The binder covers a largely hydrophobic surface of its target, an FAD dependent oxidoreductase domain-containing protein from Bacillaceae. This surface takes in the target's first strand, the helix that follows and nearby loops.

Target sequence: MYEWVIIGGGIHGCTVANFLVKSGKTVIDDIRLIDPHAEPMARWKRNTNRIGMEYLRSPVVHHIDIHPFSLQKYSTSGDSRDFYGYYKRPKLDLFNEHSDSVLRDFDIKKAWHQRIIKNGVKSSKTPAIKARLRKSCFIS

Starting minibinder, 73 residues: MEFDENGEADITVIRLTDENGNVFRVIIPAGEYSPEEAKRVAFEALRVVRGEDIDESKYKVMFKEIVLELENQ

Folding the sequences together gives this model.
Amino acid sequence: MYEWVIIGGGIHGCTVANFLVKSGKTVIDDIRLIDPHAEPMARWKRNTNRIGMEYLRSPVVHHIDIHPFSLQKYSTSGDSRDFYGYYKRPKLDLFNEHSDSVLRDFDIKKAWHQRIIKNGVKSSKTPAIKARLRKSCFIS
Amino acid sequence: MEFDENGEADITVIRLTDENGNVFRVIIPAGEYSPEEAKRVAFEALRVVRGEDIDESKYKVMFKEIVLELENQ
Repeated sequence: MYEWVIIGGGIHGCTVANFLVKSGKTVIDDIRLIDPHAEPMARWKRNTNRIGMEYLRSPVVHHIDIHPFSLQKYSTSGDSRDFYGYYKRPKLDLFNEHSDSVLRDFDIKKAWHQRIIKNGVKSSKTPAIKARLRKSCFIS
Repeated sequence: MEFDENGEADITVIRLTDENGNVFRVIIPAGEYSPEEAKRVAFEALRVVRGEDIDESKYKVMFKEIVLELENQ
């Protein structure tokens, strides 16, 4: 039985999977990502392509790898072509290529499970009251 | 989800513990699900992984929000 199951294979789920493996909390063979798409980050890539995004809104340190400068170090052309502005907002193509490289390196396809969660309709994508049960729960 | 300037990111872990003490962990983004929706998603994930119906009454359900830190051990 898999020890960890991650719901969704977008940026969030891929970031969590990469963290669990690279931090040593588990190995890729004990992780399962459940997503209806055949490939990681499919909705992100479709949506950003549809709106014609050229640069991300987030700075260069925000990406799926656990090392904060991983994306900046991945750039081979220097900063002027791959990034925009003071916060070095990455080009979309660079972000996607880096993401694909990170996912390939820890072998995410071993963990990929193309399925639809039967009751998986989210209540909202808009930030709302988070469902948190801190301190009343325990971690083993 | 992104790690913030302190190297932290929020998730919710739903732990399903069976009668024998075996633990099945389901991870969802923090704040996107009500507790009842999170419970439904966790059991559906268990059904998907095992390929069979699950008697939910035989499991203890535990919710935990966890902060993940970069360079944590």

All structures and binding effects here are computed, not measured. At the start, the binder's second strand pairs with the backbone of target Glu3, Val5 and Ile7, while its helix lies against target Ile34, Arg115 and Ile117. Each design is made from, and compared with, the template, meaning the best design so far.

The short version for Glu2His: likely no change in binding. Binder Glu2, in the opening loop, only grazes target His62, and histidine finds no lasting partner, so there seems little to lose. The template stays.

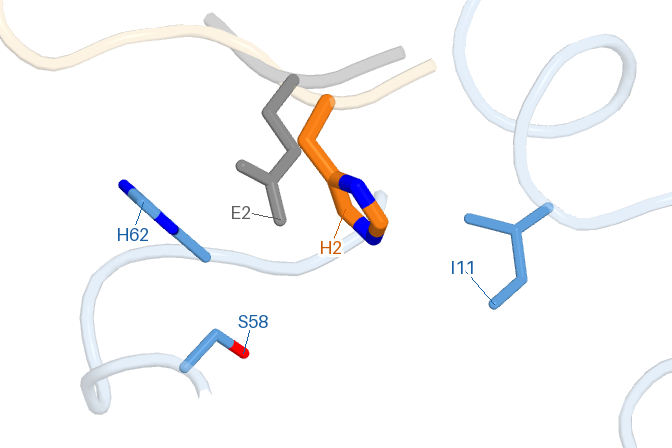
Glu2His near target Ile11, Ser58 and His62, with the old side chain gray, the new one orange and target residues blue. In every panel, a dashed line is a polar contact in that particular model; the description keeps to bonds found in a majority of the models.

Note: Ala9Met is expected to strengthen the complex greatly. Alanine, on the binder's first strand, has no stable contact, whereas methionine reaches Thr15 and Val16 on the target helix. Binder Glu2 also settles against target Ile11. The longer nonpolar side chain plausibly improves packing in this template's pose. The design becomes the template.

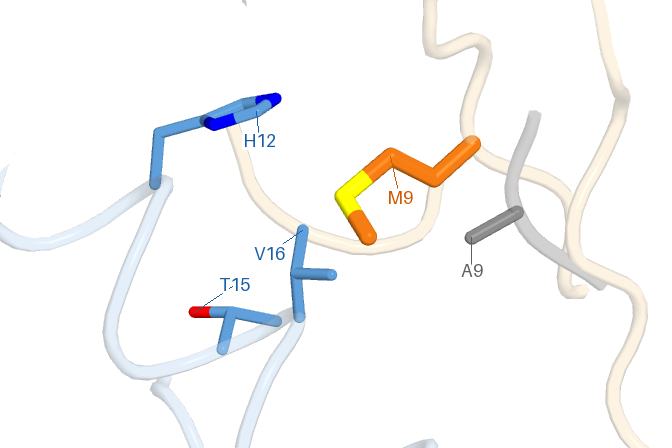
Ala9Met beside target His12, Thr15 and Val16.

The thing to know about Ile27Tyr with Arg40Glu is that the pair weakens the predicted interaction. On the second strand, Tyr27 keeps the backbone hydrogen bonds but loses isoleucine's contact with target Trp4. In the binder helix, Glu40 rests on target Asn119, which arginine only brushed. The binder shifts, and its Phe3 and Met9 leave target Thr15. The ring may be too bulky, but neither substitution is tested alone, and neither is kept.

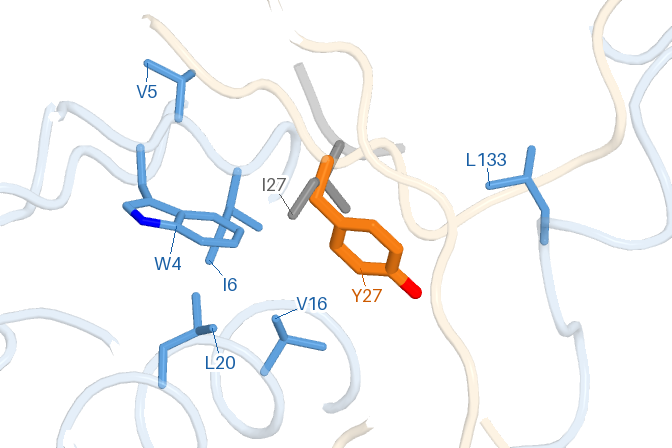
Ile27Tyr among target Trp4, Ile6, Val16 and Leu20.

The short version for Arg25Leu with Glu69Arg: likely better binding. Leu25, on the second strand, keeps arginine's contacts with target Trp4 and Val5, adding packing on target Tyr2 and a backbone hydrogen bond to target Glu3. On the third strand, position 69 trades its backbone bond to target Lys135 for bonds to target Phe138 and Ser140, and lies against target Cys137. The pose shifts, and binder Val23 also pairs with target Glu3. Fuller strand pairing may explain the gain, though the credit cannot be divided. Both substitutions enter the template.

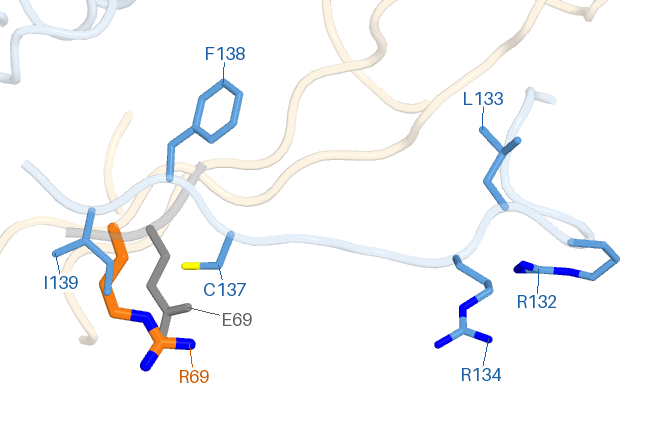
Glu69Arg with target Cys137, Phe138 and Ile139.

Val48Ile is expected to leave the complex about as strong as before. This binder helix position retains target Ile34 and Arg115, and the extra methyl group brings contact with target Ile117 to no evident benefit. Valine stays.

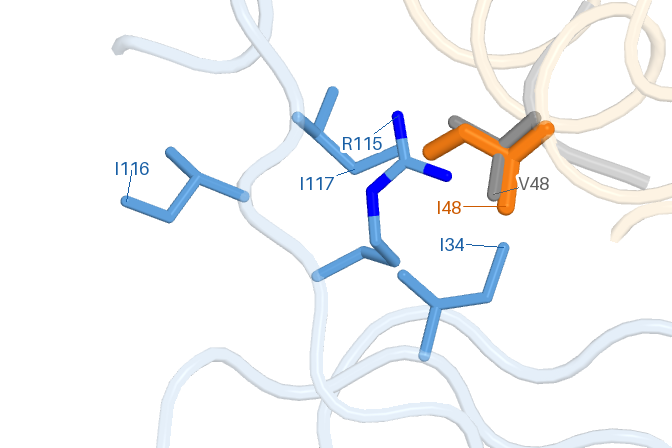
Val48Ile facing target Ile34, Arg115 and Ile117.

The thing to know about Phe24Met with Phe63Leu is that they leave predicted binding much as it is. Met24, on the second strand, holds target Val5 but gives up target Glu3. Leu63, on the third, loses the ring's packing against target Ile129 and Leu133. Both rings appear dispensable, but the template is unchanged.

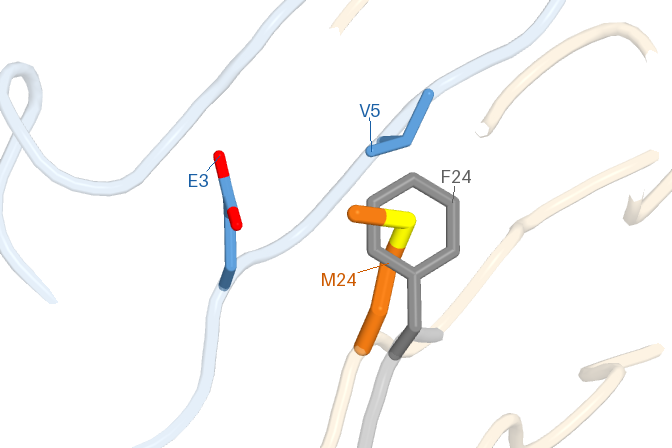
Phe24Met next to target Glu3 and Val5.

The short version for Phe3Leu with Glu32Tyr: likely much worse binding. Both sit in binder loops. Phe3 lies on target Thr15 and Phe19, whereas leucine meets target Lys135 in a shifted pose. Tyr32, being uncharged, cannot keep glutamate's salt bridge to target Lys122. Either loss could be responsible, and new salt bridges from binder Glu8 to target Arg132 and Arg134 apparently do not compensate. The pair is dropped.

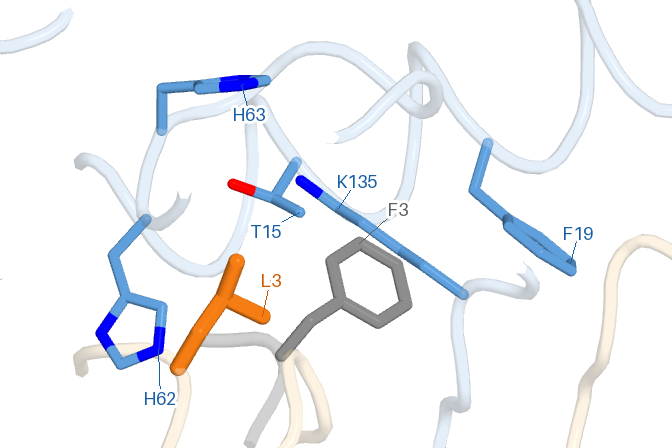
Phe3Leu with target Thr15, Phe19 and Lys135.

Note: Met9Phe with Arg50Lys is expected to leave the strength of the complex unchanged. As the binder repositions, Phe9 keeps target Thr15 and adds target His12, Val16 and Leu133, the last with a backbone hydrogen bond. In the binder helix, Lys50 loses arginine's salt bridge to target Glu3. Gains and losses may cancel, and the template stands.

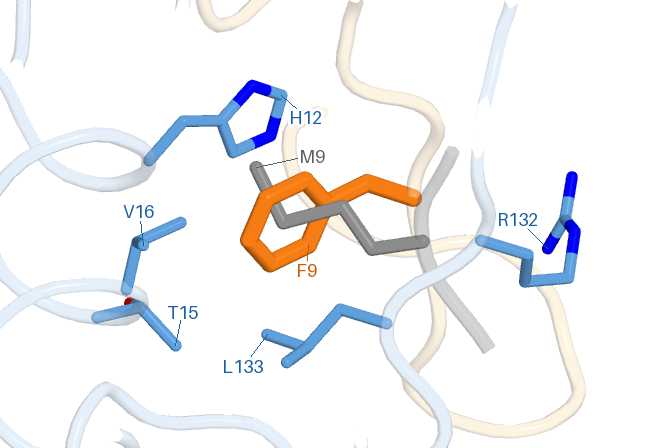
Met9Phe near target His12, Thr15, Val16 and Leu133, with the old binder laid onto the new pose.

The thing to know about Ile27Val is that it makes little difference to modelled affinity. The shorter side chain no longer reaches target Val16, but still touches target Trp4 and Ile6, and the backbone stays bonded to target Val5 and Ile7. Reaching the target helix from here seems optional. Isoleucine is retained.

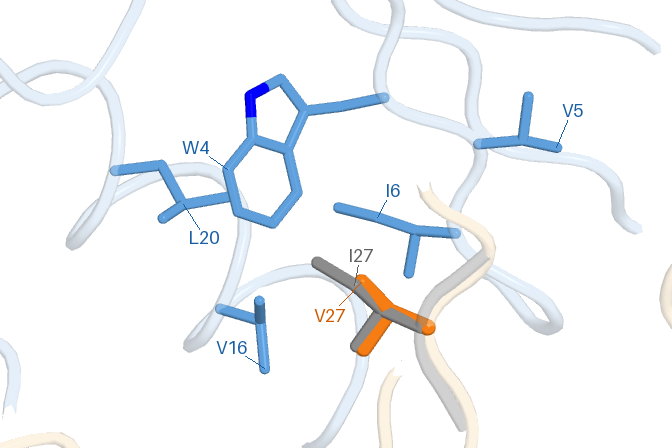
Ile27Val among target Trp4, Ile6 and Val16.

The short version for Met9Ala with Phe24Leu: likely no change. Leu24 covers target Glu3 and Val5 as phenylalanine does, while Ala9 loses target Thr15. Given methionine's earlier large gain, this is surprising. The pose moves, bringing binder Met1 onto target Thr15 and binder Pro29 onto target Ile6 and Gly13, so the value of Met9 may depend on its surroundings. Neither substitution is adopted.

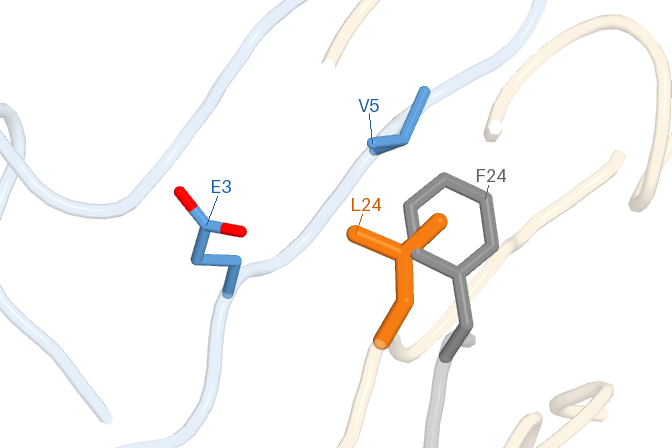
Phe24Leu beside target Glu3 and Val5.

Ile27Asn is expected to leave the complex about as stable as the template's. The polar side chain gives up target Trp4 and Val16, but contact with target Ile6 and the strand pairing survive. Binder Ile11 takes over the vacated residues, which may cushion the loss. The template keeps Ile27.

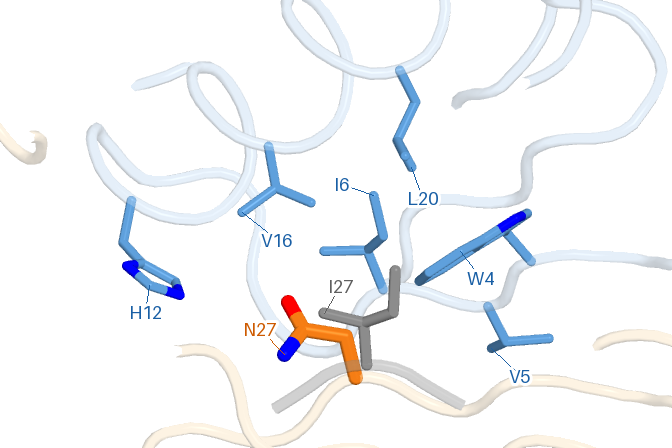
Ile27Asn with target Trp4, Val5, Ile6 and Val16.

The thing to know about Val23Ala with Val48Trp is that together they sharply weaken the predicted interaction. Ala23, on the second strand, preserves valine's contacts with target Tyr2 and Glu3. Trp48 adds target Arg32 and His113 to its existing partners, yet binder Glu32 and Tyr33 both release target Lys122. Fitting in the large indole may disturb the interface elsewhere, although a cost from Ala23 cannot be excluded. Both are discarded.

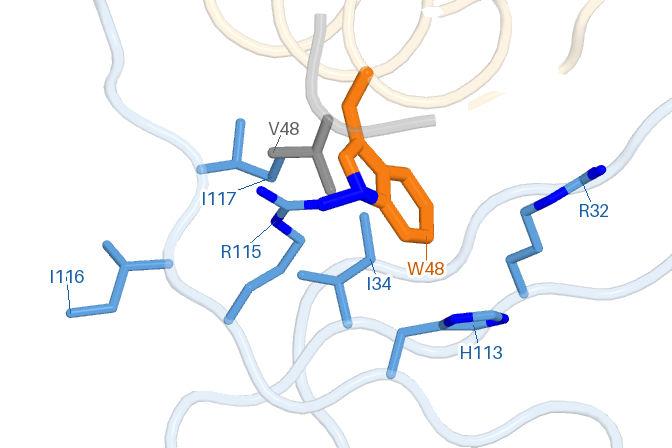
Val48Trp against target Arg32, Ile34, His113 and Arg115.

The short version for Pro35Leu: likely the same binding. Proline, in the binder helix, touches target Ile129, and leucine has no consistent partner. Binder Glu32 and Tyr33 lose target Lys122 here too, which suggests that this loss alone does not explain the earlier large drops. Proline stays.

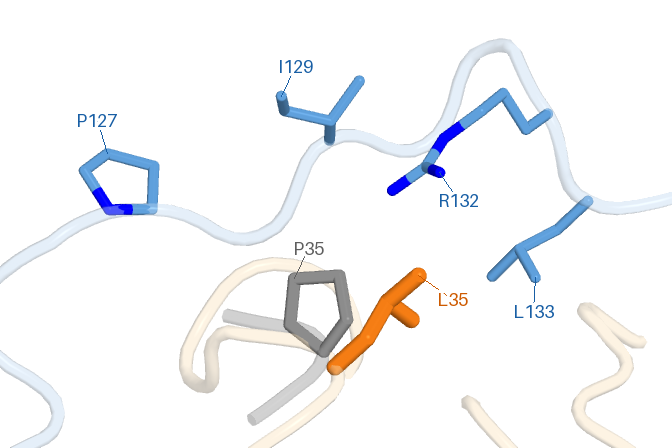
Pro35Leu near target Pro127 and Ile129.

Note: Ala42Gly is expected neither to strengthen nor to weaken the complex. Neither residue engages the target from this spot in the binder helix, and binder Val41 slips off target Ile117 without apparent cost. The template is unchanged.

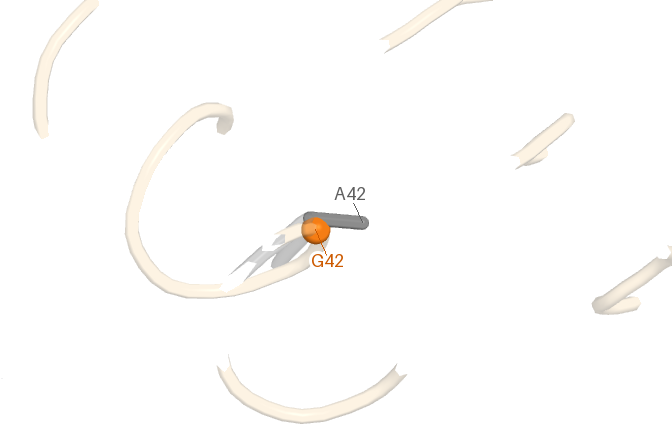
Ala42Gly, with no target residue close enough to be drawn.

The thing to know about Arg15Trp with Lys64Tyr is that they greatly weaken the modelled interaction. Position 15, on the first strand, only skims target Tyr2 with either residue. On the third strand, Tyr64 sits against target Leu133, which lysine hardly reaches, while neighbouring binder Glu65 loses its packing on target Leu133 and Lys135 and its backbone bond to target Ser136. Disturbed strand pairing is a plausible cause, though it cannot be assigned to one substitution. Neither is carried forward.

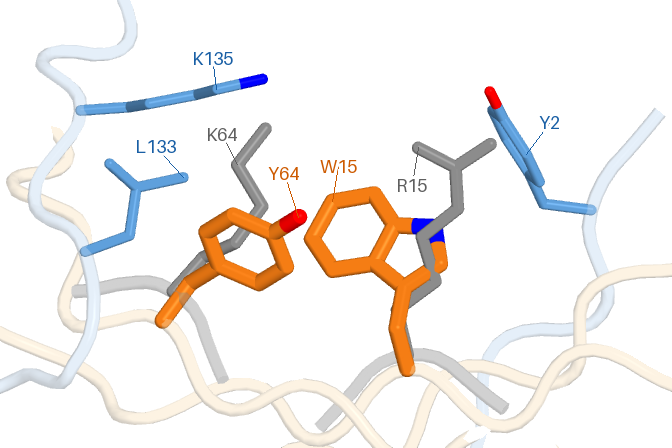
Lys64Tyr and Arg15Trp with target Tyr2, Leu133 and Lys135.

The short version for Ile27Thr with Glu37Asp: likely no change. Thr27 keeps target Trp4 and the backbone bonds but loses target Ile6 and Val16. In the binder helix, Glu37 lies along target Lys122 and Ser123 and hydrogen-bonds to the latter's backbone, whereas the shorter aspartate merely grazes target Val121. These losses seem tolerable, and the template stands.

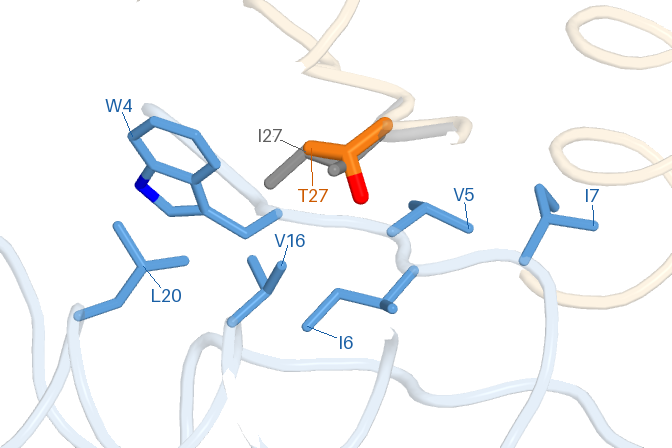
Ile27Thr among target Trp4, Val5, Ile6, Ile7 and Val16.

The best design overall carries Ala9Met, Arg25Leu and Glu69Arg, and is predicted to bind far better than the start, with a confidently modelled interface.

Final sequence: MEFDENGEMDITVIRLTDENGNVFLVIIPAGEYSPEEAKRVAFEALRVVRGEDIDESKYKVMFKEIVLRLENQ

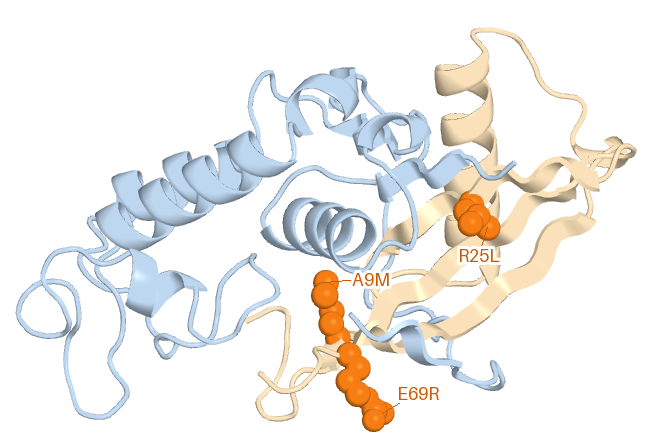
The whole final complex, with the target pale blue, the binder pale orange and side chains that differ from the start as orange spheres.

The predictions favor a binder that pairs its backbone with the target in two places: binder positions 23, 25 and 27 along target Glu3 to Ile7, and binder positions 65, 67 and 69 along target Ser136 to Ser140. Leu25 and Arg69 are favored as a pair. Position 27 accepts small or medium side chains, even polar ones, probably because its backbone does much of the work.

Against the target helix, the favored side chains are hydrophobic: binder Phe3, Leu68 and Met9, although methionine's benefit depends on context. Binder position 48 suits valine or isoleucine, and position 24 takes phenylalanine, leucine or methionine.

The predictions disfavor designs that put large aromatics at binder positions 27, 48, or 15 and 64, or that combine Phe3Leu with Glu32Tyr. Each of these warnings comes from paired substitutions, so the responsible residue is uncertain. Extra contacts alone do not ensure better predicted binding, and are best avoided when they come at the expense of strand pairing.